# Mutations in a minibinder against an M28 family peptidase

The target is an M28 family peptidase, with the sequence: MNNSARFATVINCMDGRTQLPIINYMRTKFNVDYVDNITEPGPVKVIAEQSNDFQLRSIQQRVMISQDKHGSKHLALVAHYDCTGNHVEKNKQIEQLRKSLETIRLWGFKGMIVGLWVNENWQVEEITFNR

The starting minibinder has the sequence: NPGNLLYFIFRQEGDTHYVIVVLNGVEDEFRMSKNQVKAFKELFDEYQEELNSLDTKEEFAELLKELARIAARVSADDQ

Predicted complex (target, then binder):
């Protein structure tokens, strides 16, 4: 392991338009060198619906690998404009993000967990929900 | 009901920051300096007990917007 390298973790969409915006945002925001990428088509739908237990456990396992092997202290979950894997209006996708973050908090990740939105200009916005 | 969500957004465009309070899809935007955003986050943390004591999302949103207005009066280092 390179002890000087710092990592964060992201659960992001497969949509390539989100990849660099999210990686660049997280490197700067969390002062990390690398971002471990976990991708799904429409990840906030996958996690919020919990309808495919195998897929859900696979995502969780990859998150825990990032924490345990790379020491990641920040985990982001991404929702984004024009998501073809989750063709719903923004309000619905934001509710899915909220519900998914609640689920993720139960997974045992010990660091900070944040929700991110990639808007129509492909800029990253941090979303904070009412507790 | 997804349309009844309360949340807020932090966005940065260059040196300009934004705090956006969203209730039921209606956005109230506050343009801030970096210092003012820091003040807002500190106020949000400080007022958690009061925020959590409110009965409605409308009251919650109004207090959040008041905190944003207070933060916007903090001295800006915005040169």
């Amino acid at each position: 392991m390179n002890n000087s390298a710092r990592f964060a973790t992201v659960i992001n969409c497969m949509d390539g338009r989100t990849q660099l915006p999210i990686i660049n945002y997280m490197r700067t925001k969390f002062n990390v060198d690398y971002v471990d990428n976990i991708t799904e088509p429409g990840p906030v739908k996958v996690i919020a619906e919990q309808s495919n237990d195998f897929q859900l456990r696979s995502i969780q396992q990859r998150v825990m690998i990032s924490q345990d092997k790379h020491g990641s202290k920040h985990l982001a979950l991404v929702a984004h404009y024009d998501c073809t894997g989750n063709h719903v209006e923004k309000n619905k996708q934001i509710e899915q993000l909220r519900k998914s973050l609640e689920t993720i908090r139960l997974w045992g990740f010990k660091g900070m967990i944040v929700g991110l939105w990639v808007n129509e200009n492909w800029q990253v916005e941090e979303i904070t929900f009412n507790r | 009901n997804p349309g009844n969500l309360l949340y807020f957004i932090f966005r940065q465009e260059g040196d300009t920051h934004y705090v956006i309070v969203v209730l039921n899809g209606v956005e109230d935007e506050f343009r801030m300096s970096k210092n003012q955003v820091k003040a807002f986050k500190e106020l949000f943390d400080e007022y958690q007990e009061e925020l959590n004591s409110l009965d409605t999302k409308e009251e919650f949103a109004e207090l959040l917007k008041e905190l944003a207005r207070i933060a916007a009066r903090v001295s800006a280092d915005d040169q």

All structures and binding effects described here are computed, and none has been measured.

## Round 1: Y7→R

Y7, on the binder's first strand, rests against target residues I94, I127 and F129. The Y7→R variant is predicted to bind far worse than the starting design. No reliable pose emerges, possibly because a charged side chain is costly to bury among these nonpolar residues. The mutation is discarded.

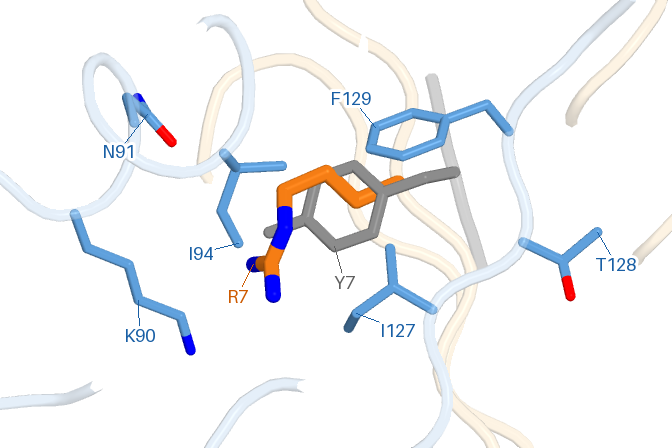
Y7→R laid onto the earlier pose, with the old side chain gray, the new one orange, and target K90, N91, I94, I127, T128 and F129 blue. Dashes in these pictures mark polar contacts in a single prediction; the text goes by what most predictions agree on, which may be fewer bonds.

## Round 2: Y7→M

Y7→M offers the same target patch a flexible, nonpolar side chain in place of the ring. According to the prediction, this variant binds far worse than the starting design, which is retained. Its placement is again uncertain. Hydrophobicity alone seems insufficient, and the patch may need tyrosine's broad, rigid shape.

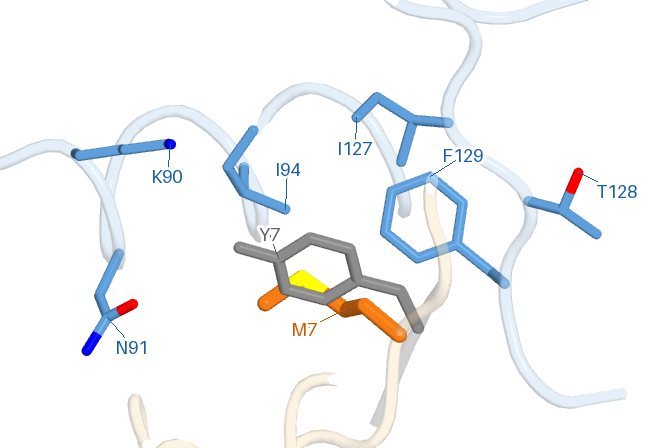
Y7→M laid onto the earlier pose, beside target K90, N91, I94, I127, T128 and F129.

## Round 3: P2→E/Y7→E

Glutamate replaces both Y7 and the binder's loop residue P2, which lies against target K92 and E95. Of the starting design and this variant, the better predicted binder is by far the starting design, which stays. The variant has no dependable pose. Losing the ring could suffice to explain this, although the two mutations are not separated.

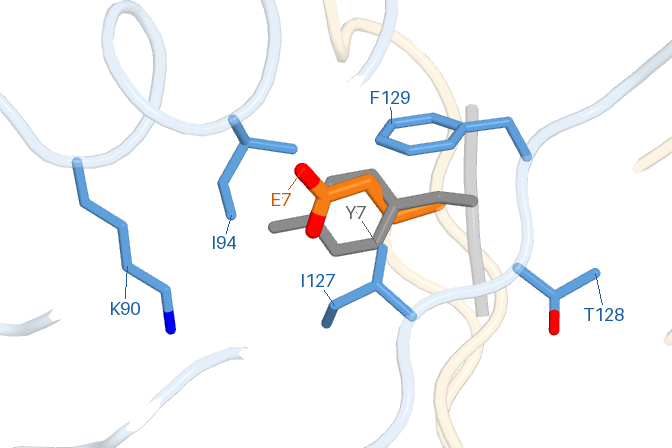
Y7→E laid onto the earlier pose, beside target K90, I94, I127, T128 and F129.

## Round 4: F8→L/D45→E

Binder F8, on the first strand, touches target T128 and shares a backbone hydrogen bond with it, while D45, on the first helix, has no stable target contact. F8→L/D45→E produces much tighter predicted binding and becomes the best design so far. L8 keeps the same interactions and E45 finds no steady partner here, so the contacts neither explain the gain nor assign it to either mutation.

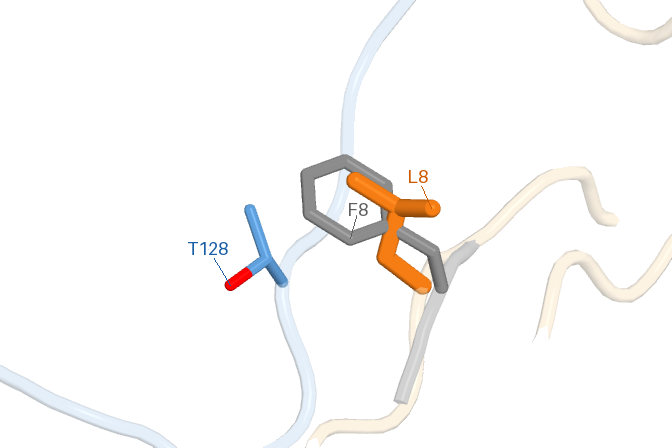
F8→L beside target T128.

## Round 5: F44→Y/F60→Q

F44 and F60, on the binder's first and second helices, both lean on target N130. Predicted affinity for F44→Y/F60→Q is severely compromised, and the pair is dropped. Y44 meets target T128 and hydrogen-bonds to the backbone of F129 and N130, while Q60 makes no lasting contact. The new bonds may fail to repay the lost packing around N130.

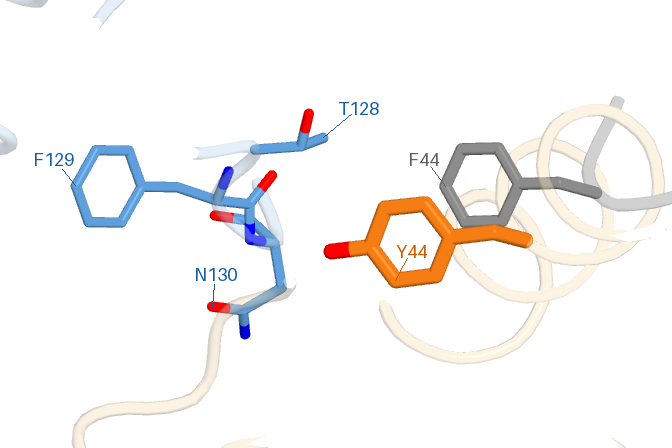
F44→Y beside target T128, F129 and N130.

## Round 6: Y7→Q/E13→Y

Both mutations lie on the binder's first strand, where Y7 covers the target's nonpolar patch and E13 grazes target Q123. The variant's modelled grip is far looser than that of the best design so far, and neither mutation is kept. It cannot be placed reliably. The loss fits a need for the ring at position 7, though E13→Y may contribute.

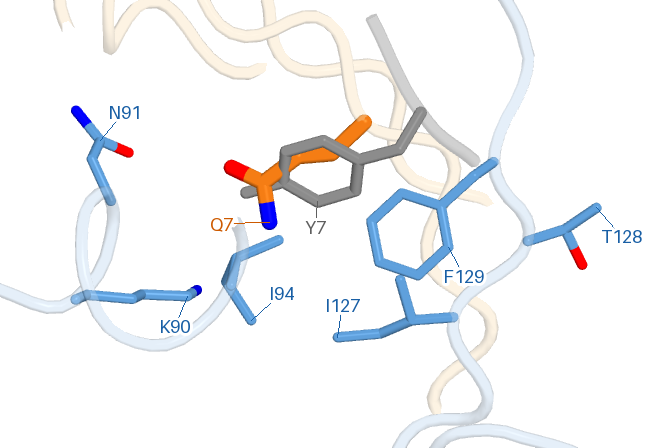
Y7→Q with target K90, N91, I94, I127, T128 and F129.

## Round 7: K41→R/L54→Y

Binder K41, on the first helix, sits near the similarly charged target K29, and loop residue L54 has no steady target contact. The K41→R/L54→Y variant is expected to bind better, and it becomes the best design so far.

R41 remains near K29 but gains a salt bridge to target E126. Y54 finds no stable partner, and binder F44 loses its packing against target N130. Arginine's longer reach and broad charged group plausibly account for the gain, but its effect is not isolated.

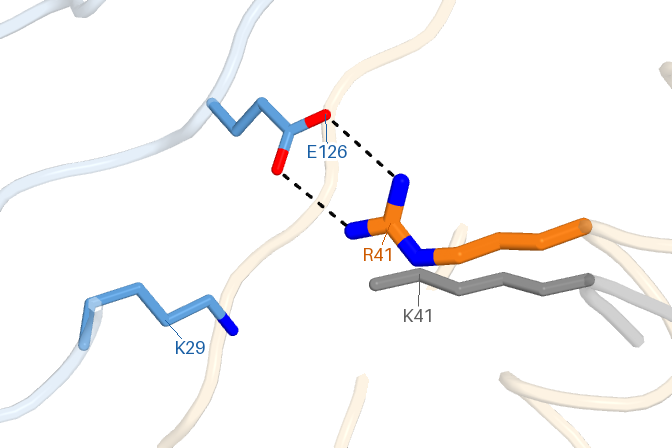
K41→R beside target K29 and E126.

## Round 8: N52→D

N52, on the binder's first helix, hydrogen-bonds to target N130. According to the prediction, N52→D binds about as well as the best design so far, which is retained. D52 gives up the bond and only brushes target R131, suggesting that this bond contributes little.

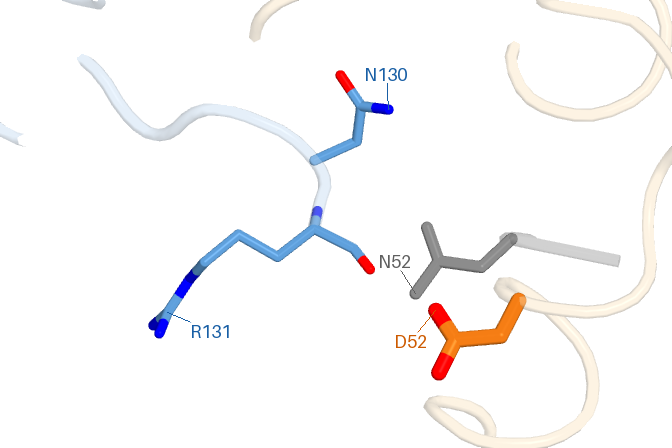
N52→D beside target N130 and R131.

## Round 9: L6→M/R11→F

On the binder's first strand, L6 lightly touches target F129, and R11 lies against target E125 in a salt bridge. Between the best design so far and L6→M/R11→F, the prediction strongly prefers the former, so the pair is dropped.

The binder shifts: F11 settles against target F129 and R131, M6 grazes target F109, and binder I9 leaves target I127. Phenylalanine cannot pair with a carboxylate, so the lost salt bridge may have held the strand in register, though L6→M could share responsibility.

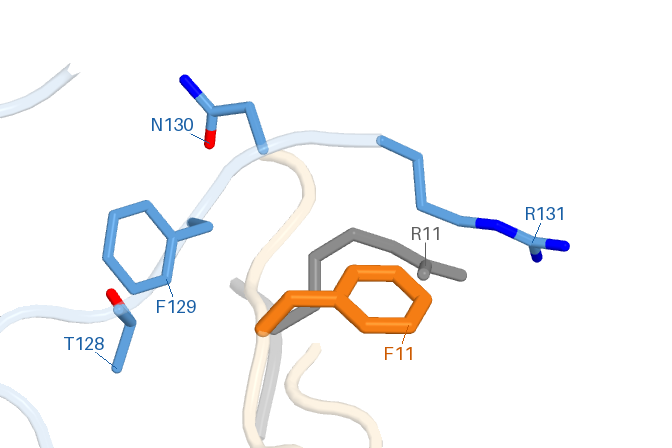
R11→F with the old binder laid onto the new pose, beside target T128, F129, N130 and R131.

## Round 10: L8→K

Binder L8 is joined to target T128 by a hydrogen bond between their backbones. L8→K produces much weaker predicted binding and is not kept. The variant lacks a trustworthy pose. Lysine could make the same backbone bond, so the likely problem is its charged side chain, which may unsettle the strand or its packing.

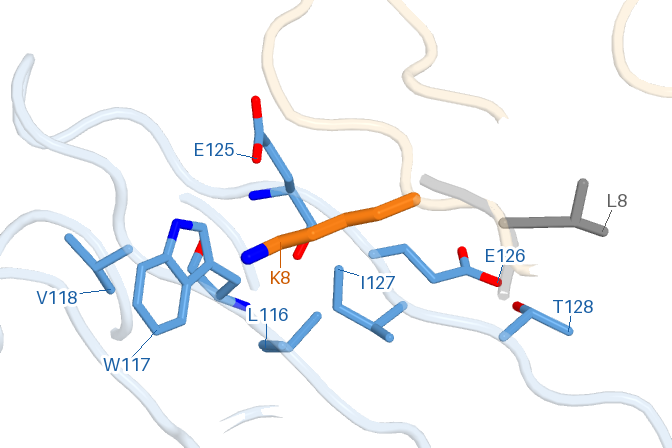
L8→K laid onto the earlier pose, beside target L116, W117, V118 and E125 through T128.

## Round 11: D15→N/R73→M

Neither D15, in a binder loop, nor R73, on the second helix, is in steady contact with the target. Predicted affinity for D15→N/R73→M is essentially unaltered, and the best design so far stands. The new residues also stay out of contact, which probably explains why removing these charges matters little.

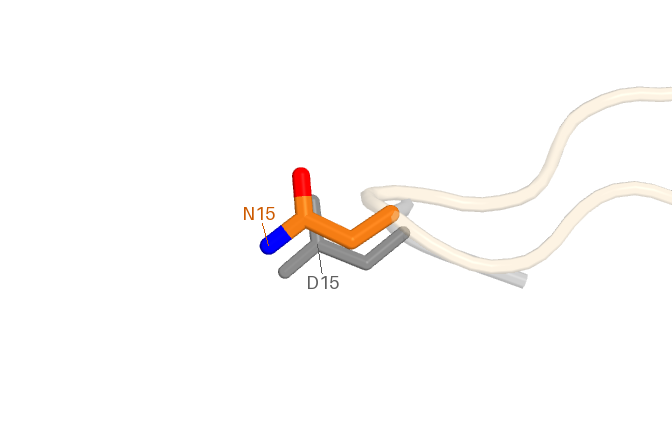
D15→N, with no target residue close enough to be drawn.

## Round 12: N52→D/R73→K

This round changes binder N52, which hydrogen-bonds to target N130, together with the noncontacting R73. The variant's computed grip is about as tight as before, and it is not carried forward. D52 now rests against target R131, and K73 has no steady partner. Position 52 again appears to tolerate exchanging an amide for an acid.

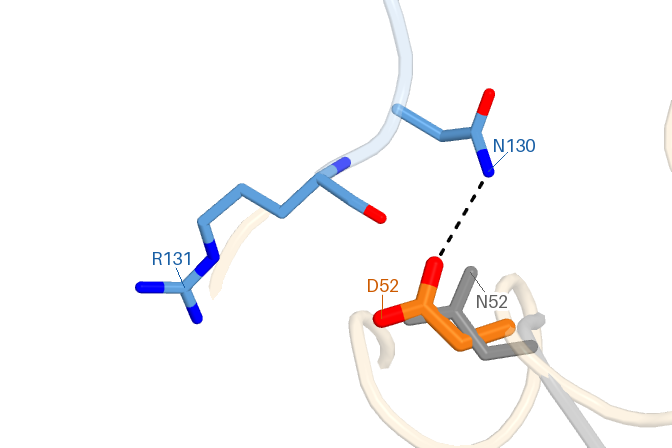
N52→D with target N130 and R131.

## Round 13: L51→F

L51, on the binder's first helix, only just reaches target N130. The L51→F variant is predicted to bind about equally well, so leucine stays. The larger ring makes fuller contact with N130, but extra nonpolar surface against a polar loop residue apparently earns little.

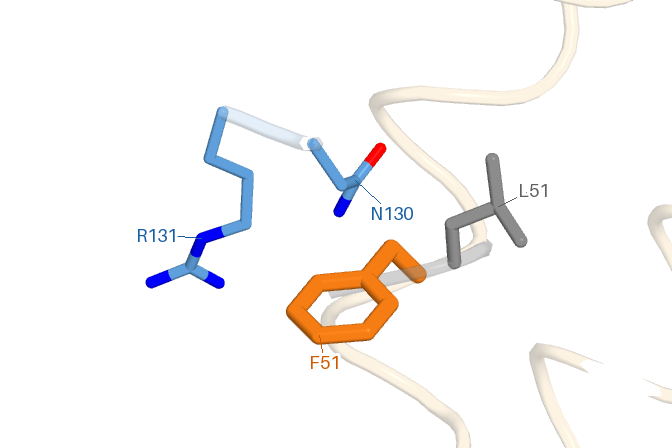
L51→F beside target N130 and R131.

## Round 14: L8→Q/N52→Y

Binder L8 pairs with the backbone of target T128, and binder N52 hydrogen-bonds to target N130. Of the best design so far and L8→Q/N52→Y, the former is by far the better predicted binder and is retained. No convincing pose is found. Together with L8→K, this suggests that position 8 needs a nonpolar side chain, although the bulky Y52 may also interfere.

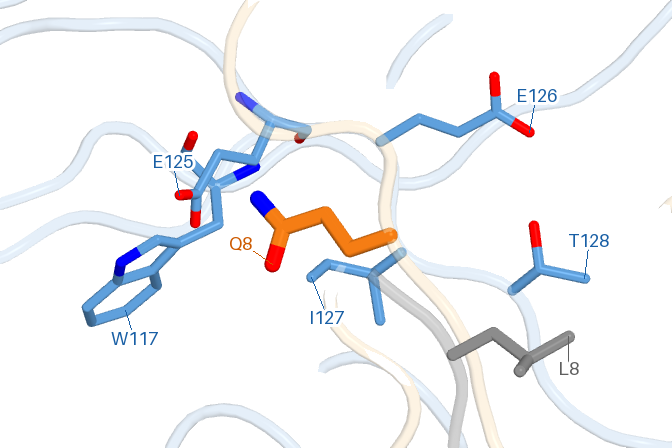
L8→Q laid onto the earlier pose, beside target W117 and E125 through T128.

## Round 15: F60→Q

In the best design so far, F60 on the second helix no longer has a steady target contact. Predicted affinity for F60→Q is improved, and the mutation is carried forward. Q60 hydrogen-bonds to target N130, a pairing of amides that plausibly outweighs the loss of binder I9's contact with target I127.

The same mutation made no such bond in round 5, where predicted binding fell sharply. Y44 may have competed for N130 there, but that variant also lacked K41→R/L54→Y, so the cause is uncertain.

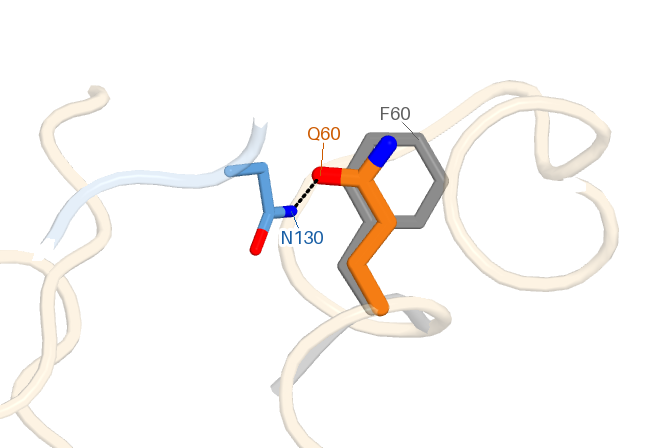
F60→Q beside target N130.

## Round 16: F10→K

F10, on the binder's first strand, lies against target E126 and shares a backbone hydrogen bond with it. F10→K produces far weaker predicted binding and is discarded. The backbone bond survives, but K10 brings a positive charge near target K29, and binder Q60 loses its bond to target N130. Repulsion and lost aromatic packing probably outweigh the gains, in which binder I9 returns to target I127 and binder R41 hydrogen-bonds to target T128.

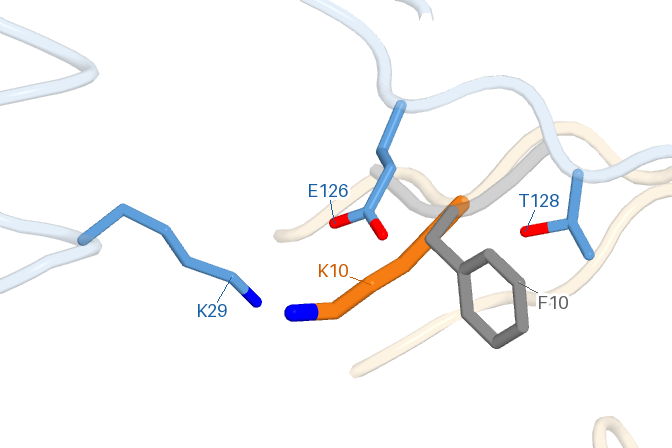
F10→K beside target K29, E126 and T128.

## F8→L/K41→R/D45→E/L54→Y/F60→Q

The best design overall combines the mutations of rounds 4, 7 and 15. It is predicted to bind far better than the start, through a confidently modelled interface.

Its sequence is: NPGNLLYLIFRQEGDTHYVIVVLNGVEDEFRMSKNQVKAFRELFEEYQEELNSYDTKEEQAELLKELARIAARVSADDQ

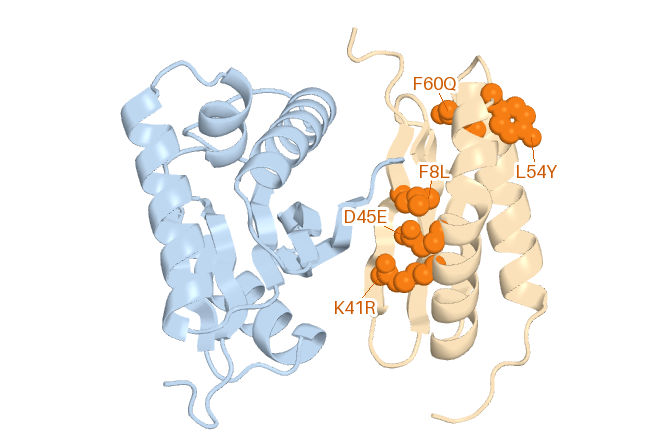
The final complex, with the target pale blue, the binder pale orange and the side chains that differ from the start as orange spheres.

The predictions favor a binder strand that pairs with the target's strand, joining the backbone of binder positions 8 and 10 to target T128 and E126. Along it, they favor tyrosine at 7 against target I94, I127 and F129, a nonpolar residue such as leucine at 8, phenylalanine at 10 and, on less direct evidence, arginine at 11 opposite target E125. Binder L5 and I9 add packing.

From the helices, the favored contacts are mostly polar. Binder R41 and E45 form salt bridges with target E126 and R131 respectively, binder Q48 and N52 hydrogen-bond to the backbone of R131, and binder Q60 bonds to target N130. Among these, only Q60 has a benefit shown in isolation. Aspartate at 52, phenylalanine at 51 and the mutations tried at 15 and 73 appear to make little difference.

The predictions argue against removing the ring at binder position 7, placing a charged or polar side chain at 8, bringing a positive charge at 10 near target K29 and, probably, giving up the salt bridge at 11.